Designing a nanobody against a methyltransferase type 11 domain-containing protein

This site on a methyltransferase type 11 domain-containing protein mixes acidic and basic side chains across helices and loops, with few hydrophobic residues between them. A binder has to compete with water for these groups, and a charge that complements one residue can easily repel its neighbour.

Target sequence: MKRILDVCCGSKMFYFNKNNPLVHFNDIRKLEEPLCDGRMLKIDPDTQWDFRHLPVPDNTYDMVVFDPPHLVKVGDNSWLAKKYGKLPPEWKPYLKQGFDECMRVLKPYGTLVFKWNETDIKQKELFEVLDTIPIFGDKGRGNKTYWFVFMKESEKE

Starting nanobody: QVQLQESGGGLVQAGGSLRLSCKASGILFSRNDVTWYRQAPGKERELVALITPRGRTFTVDSVKGRFTISRDNVQNTVYLEMNNLKPEDTAVYYCNAQPRSTYRLYWGQGTQVTVSS

Predicted complex (target, then binder):
């Protein structure tokens, strides 16, 4: 049974083992294209679900990794948009819906690991859109990349 | 257990106004993201407006300036005030609640809004 969902896995660049049996790799994209520097961009997920509508029951995973698109100011056909994806103009509800779906499919007290880059959208604005803040995280040195950690609560009512 | 009940829909002429209400039992809207969706015949359901537990609101561009979402915590009710209605606003409007503790989705049954030209 897969215990971890990565909803925007891309080329799986952060995985020491890209075949880790614990991880369900998802990305709406599936492609293999050369980059401008000659490297091949390969996005080969297990599923191509839209992270705003995950066909997964509530309380399924111990951990969700959420590395959504973070760019709005790039051309649709640029190598950056191809590598990282591009946010739609209505990015605020788009990210909010995605975050909420990630939290829905987490088990009680499950962990959401959120990767963000501030190239186009600052973390203050991101947290306002999510209307919550992470438990902890750090700032990447000099490159505006952050990892944030959130935990799903349990219902106490 | 949890019930969401929409009301306030109906037939209105273009340029007119309606106020939709969504009243909840079994949950507190002050602890939920509450969203109005709409679905026109033959189209996918789309988000219209959202209000968070902290009171932040988001409205899609197609209705911005015409629709306002708000919440009354005493009445446990969320509203959608719709002004300057257009025929393209014709749809079934659905209330959705998602508590911040579980993020489980709760849906109302919907209310029909019809805007005649």

Nothing here is measured: all structures and effects on binding are computed. Numbering runs sequentially along each chain and follows no antibody scheme. Each candidate is built from the baseline, the best design so far, and compared with it.

1. R31S, F58Y, Q98L and Y103E make predicted affinity fall sharply. Binder Y103 originally rests against target D100, M103 and R104. Glutamate removes that ring and could be repelled by D100, but the candidate has no reliable modelled placement to confirm this.

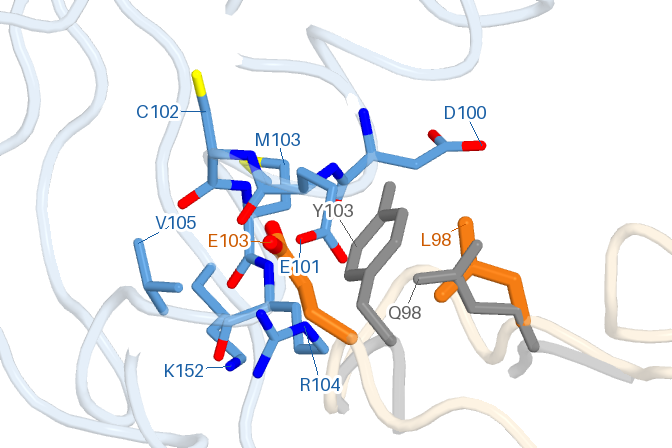
Y103E and Q98L are overlaid on the baseline near target D100, M103 and R104, with old side chains gray, new ones orange and target residues blue. The close-ups each come from a single predicted structure, whose polar contacts are dashed; a bond that most other predictions lack is treated as absent in the text.

2. D33G, T52M, R54H and R56D are expected to reduce affinity greatly. The model cannot settle on a complex. Likely costs are two salt bridges, from binder D33 to target K96 and from binder R56 to target D131, along with binder T52's hydrogen bond to D131.

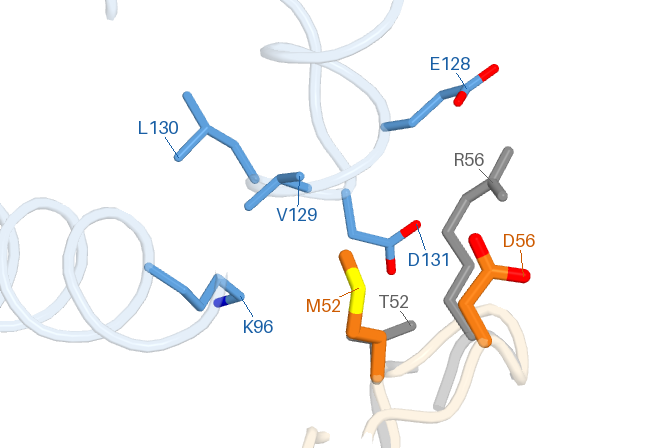
T52M and R56D are overlaid near target E128 and D131.

3. For S101G and T102S, the predicted effect is strongly negative. In the baseline's CDR3, T102 makes a backbone hydrogen bond to target K152 and touches target E155. Adding glycine and removing threonine's branch may loosen the loop, though the new geometry is uncertain.

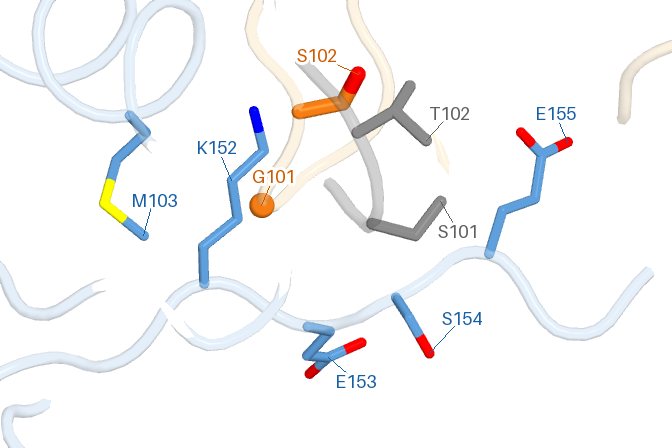
T102S and S101G are overlaid beside target K152 through E155.

4. With R54K and F58Y, predicted affinity rises. In CDR2, K54 keeps arginine's backbone hydrogen bond and packing with target D131. The ring at binder position 58 stays against target K92 but trades V129 for P93, possibly a better seat for the more polar tyrosine. Both replacements enter the baseline, and neither can be credited alone.

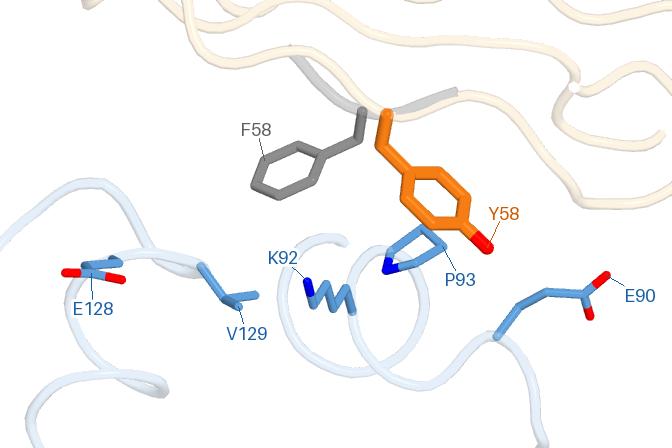
F58Y is shown with target K92, P93 and V129.

5. The candidate with L50I, P53A, Y58E and Y103F is expected to be a much weaker binder. No dependable structure emerges. Glutamate removes the ring lying against target K92 and P93, and phenylalanine deletes binder Y103's hydroxyl; either could matter.

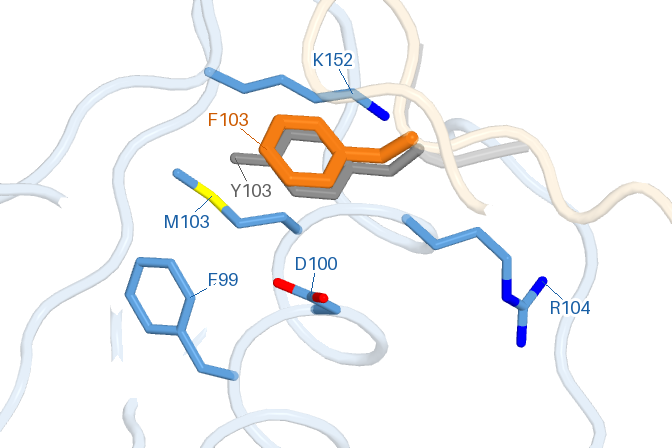
Y103F is shown among target D100, M103 and R104.

6. L50D, R56Y, T102Y and Y103M send predicted affinity steeply down. The binder gives up R56's salt bridge to target D131 and Y103's aromatic packing. Both are plausible causes, although the new contacts cannot be established.

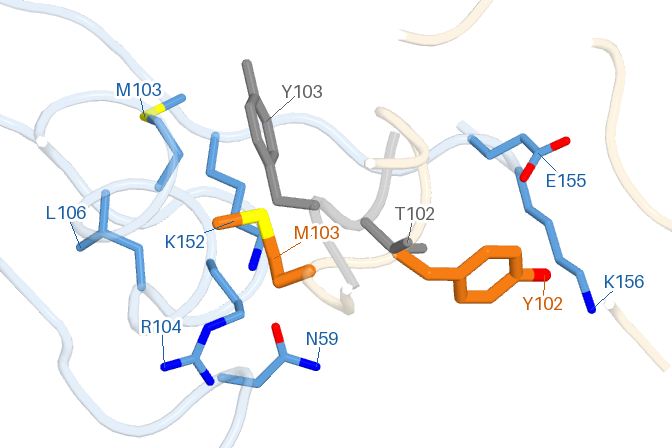
Y103M and T102Y are overlaid near target M103, R104 and K152.

7. T52Q, Y58K and R100Q have a large negative predicted effect, leaving the binder's position unresolved. Glutamine cannot reproduce the salt bridge from CDR3's R100 to target D131, and lysine at binder position 58 would put a positive charge near target K92.

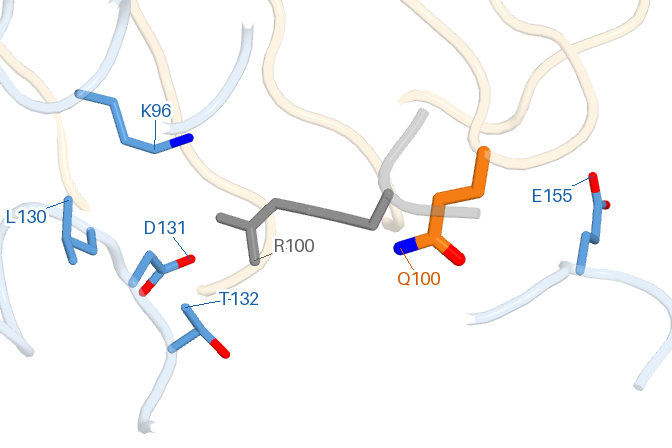
R100Q is overlaid near target K96 and D131.

8. R100F and L105Y are expected to reduce affinity substantially. Phenylalanine offers neither arginine's charge nor its hydrogen-bonding groups to target D131, while tyrosine may fit poorly where binder L105 meets target R104. Without a trustworthy complex, both explanations remain inferences.

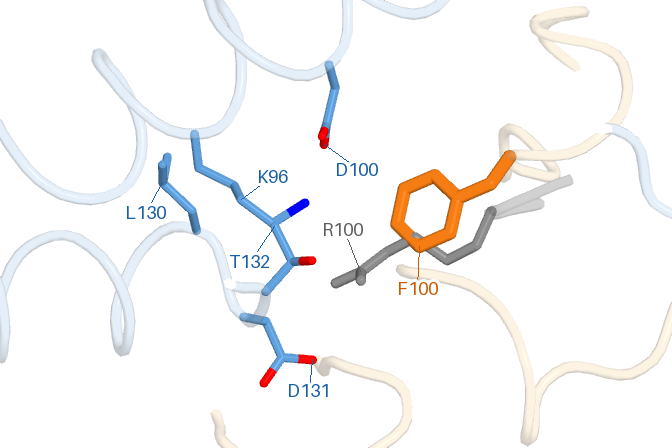
R100F is overlaid beside target K96, D100 and D131.

9. After D33F, Y58K, R100K and Y103F, predicted affinity falls far below the baseline. Binder position 100 stays positive, but the salt bridge to target K96 and the ring against target K92 and P93 are removed. The model offers no convincing alternative arrangement.

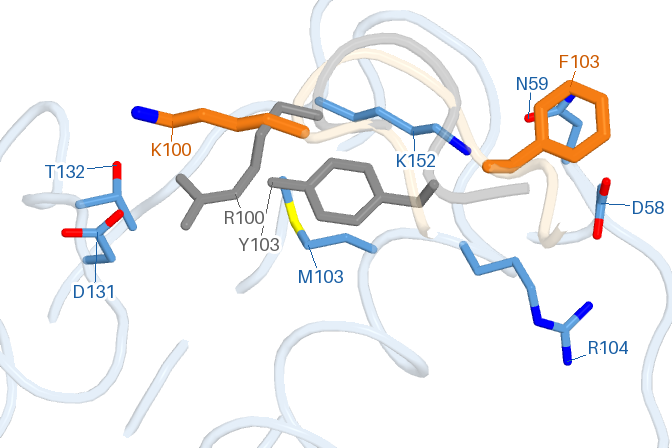
Y103F and R100K are overlaid near target M103, R104 and D131.

10. Y58R, R100Q, S101G and Y103L are expected to give a far weaker binder. Its orientation is unclear, but it lacks two interface rings, a charge paired with target D131, and the serine that hydrogen-bonds to target E155 in the baseline.

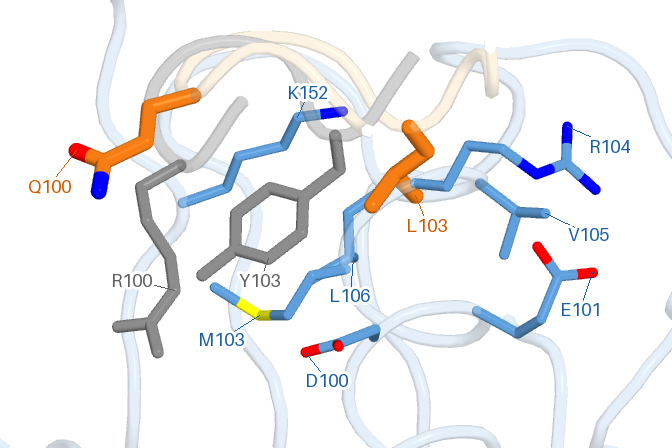
Y103L and R100Q are overlaid with target D100, M103 and R104 in view.

11. P53T, R56K and R100K are expected to enhance affinity. Binder K100 keeps the salt bridge to target D131 and the hydrogen bond to its backbone, while T53, like proline, only grazes it. Binder K54 gains a salt bridge to D131, and binder L50 now meets target K96. However, K56 loses arginine's contacts with target E128 and D131, and binder T52 also lets go of D131. This mixed exchange does not clearly explain the gain. All three replacements carry forward.

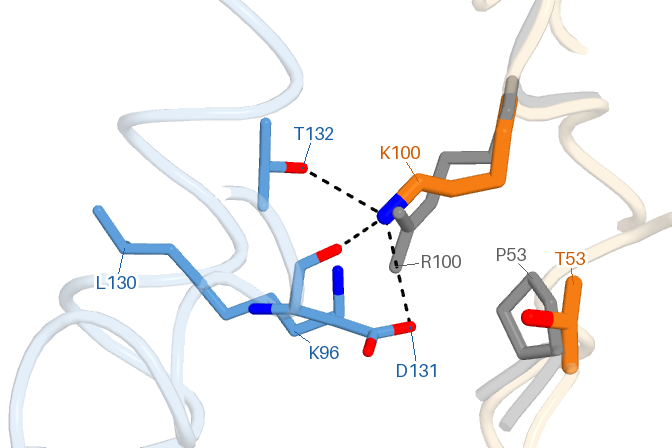
R100K and P53T are shown with target K96 and D131.

12. With L50S, K56T, S101D and Y103L, the predicted effect is heavily negative, and no binding mode is well supported. Serine offers less surface to target K96, aspartate approaches the acidic target E153, and leucine removes binder Y103's ring. Any of these could contribute.

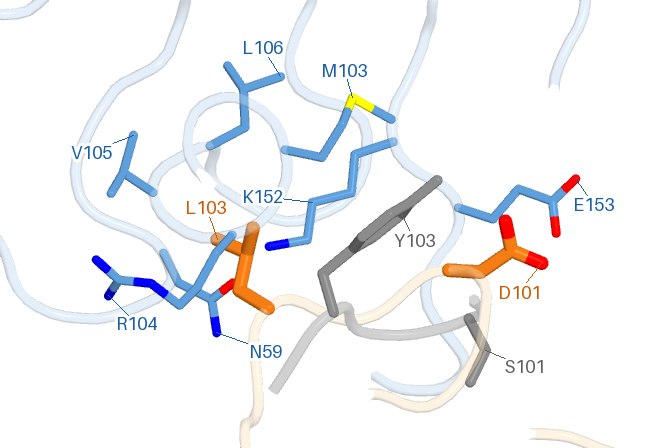
Y103L and S101D are overlaid near target M103, R104 and E153.

13. Y103F and L105F cause a steep fall in predicted affinity. Both original side chains lie against target R104. The missing hydroxyl or crowding by the new ring at 105 could be responsible, but the modelled complex is too uncertain to distinguish them.

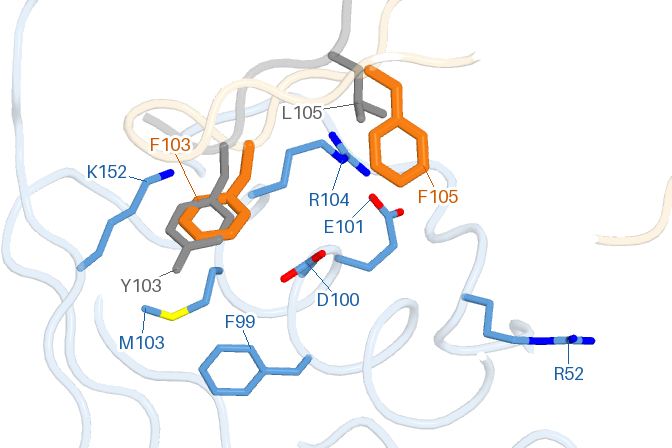
Y103F and L105F are shown around target D100, M103 and R104.

14. D33A and Y103I are expected to weaken binding severely. Alanine cannot pair with target K96, and branched isoleucine probably copies tyrosine's flat contact with target D100, M103 and R104 poorly. The binder finds no credible placement.

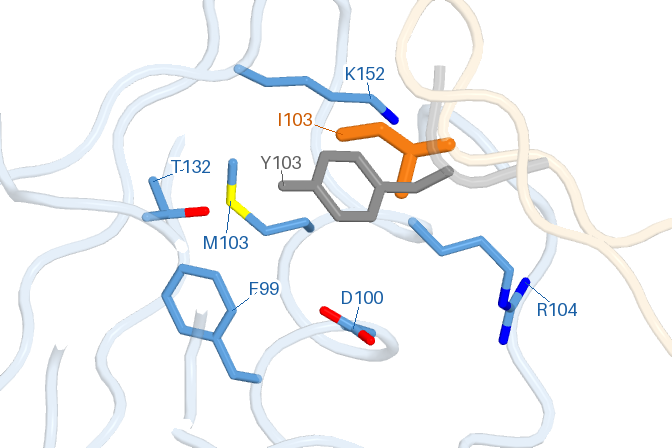
Y103I is overlaid among target D100, M103 and R104.

15. For R31H, N32F, V34M and L50Y, the predicted effect is positive. In CDR2, Y50 covers target P93 as well as K96. In CDR1, F32 gains packing against target E157, H31 only brushes it, and M34, like valine, makes no lasting target contact. Binder P99 also reaches E157, binder T52 takes over from K54 in packing against target D131, and binder K56 hydrogen-bonds to the backbone of target E128. Broader aromatic coverage may explain the gain, but no replacement is isolated. All four join the baseline.

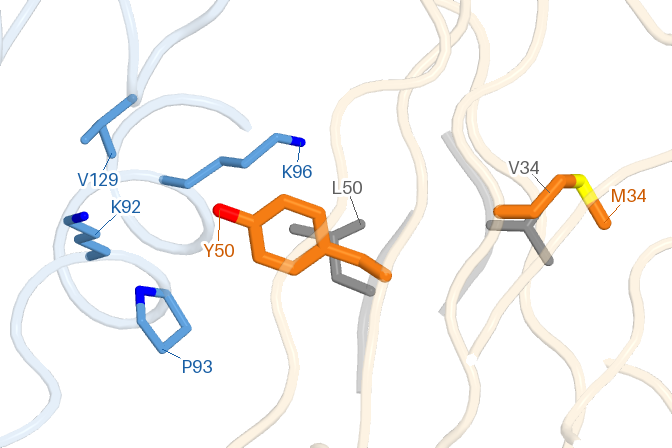
L50Y and V34M are shown with target K92, P93 and K96.

16. S101Y and T102K lower predicted affinity drastically. In the baseline, binder S101 hydrogen-bonds to the backbone of target K156, and binder T102 bonds to target K152 and E157. Larger side chains may not fit this close arrangement, though their actual placement is unresolved.

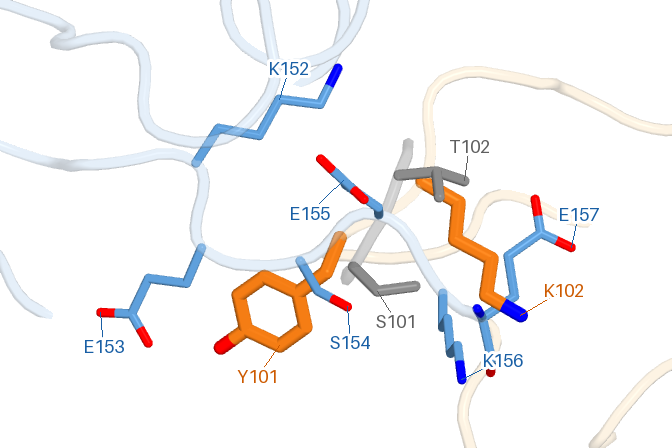
T102K and S101Y are overlaid along target K152 through E157.

17. T53P and K56R leave predicted affinity essentially unchanged. The restored arginine pairs with target D131 and packs against target E128, replacing lysine's hydrogen bond to the E128 backbone. Binder T52 and K54 gain contacts with D131, and binder K100 bonds to the backbone of target L130. Framework packing against target E90 and Q97 is lost, perhaps offsetting these gains. The baseline stays as it is.

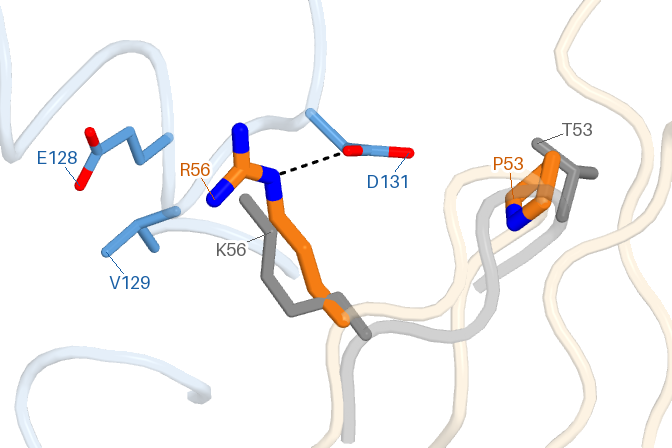
K56R and T53P are shown near target E128 and D131.

18. L28K, T102N and R104S are expected to reduce affinity. Binder R104's salt bridge to target D58 becomes a serine hydrogen bond. Binder N102 keeps the backbone bond to target K152 but loses threonine's contacts with K156 and E157, and binder S101 loses its bond to K156. New packing of binder K28 against E157 apparently does not compensate.

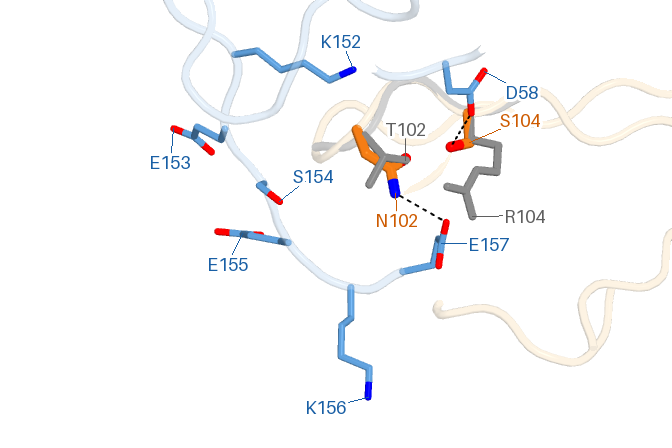
T102N and R104S are shown with target D58, K152, K156 and E157.

The best design overall is candidate 15, which is expected to be a much stronger binder than the start and has a confidently modelled interface. It carries R31H, N32F, V34M, L50Y, P53T, R54K, R56K, F58Y and R100K.

Final sequence: QVQLQESGGGLVQAGGSLRLSCKASGILFSHFDMTWYRQAPGKERELVAYITTKGKTYTVDSVKGRFTISRDNVQNTVYLEMNNLKPEDTAVYYCNAQPKSTYRLYWGQGTQVTVSS

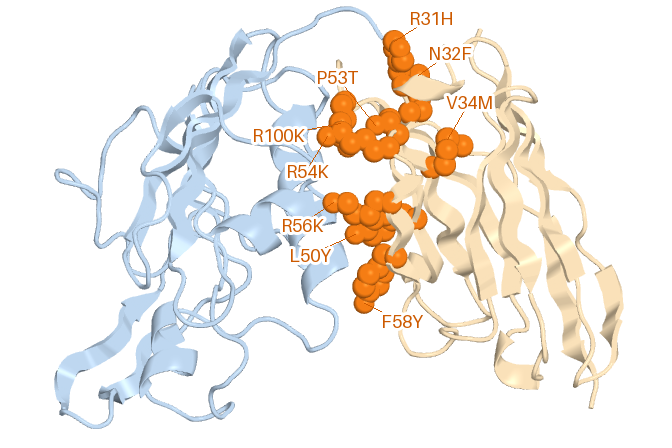
The final complex shows the target in pale blue and the binder in pale orange, with side chains that differ from the start as orange spheres.

For this target, the predictions favor aromatic packing surrounded by matched charges. Tyrosines at binder positions 50 and 58 cover target K92, P93 and K96, where proline and the lysine stems offer nonpolar surface, and binder F32 meets target E157. Binder Y103 is worth keeping against target D100, M103 and R104: every candidate replacing it fares far worse, even with phenylalanine, although it is never changed alone.

The favored charges are binder D33 opposite target K96, binder R104 opposite target D58, and lysine or arginine at binder position 100 opposite target D131. Either basic residue is tolerated at binder position 56. The predictions also favor small, polar S101 and T102 beside the target's C-terminal stretch. They argue against glycine or bulky residues in that part of CDR3, a charge at 58, and neutral side chains at 33 or 100, with the caution that all of this evidence comes from combined replacements.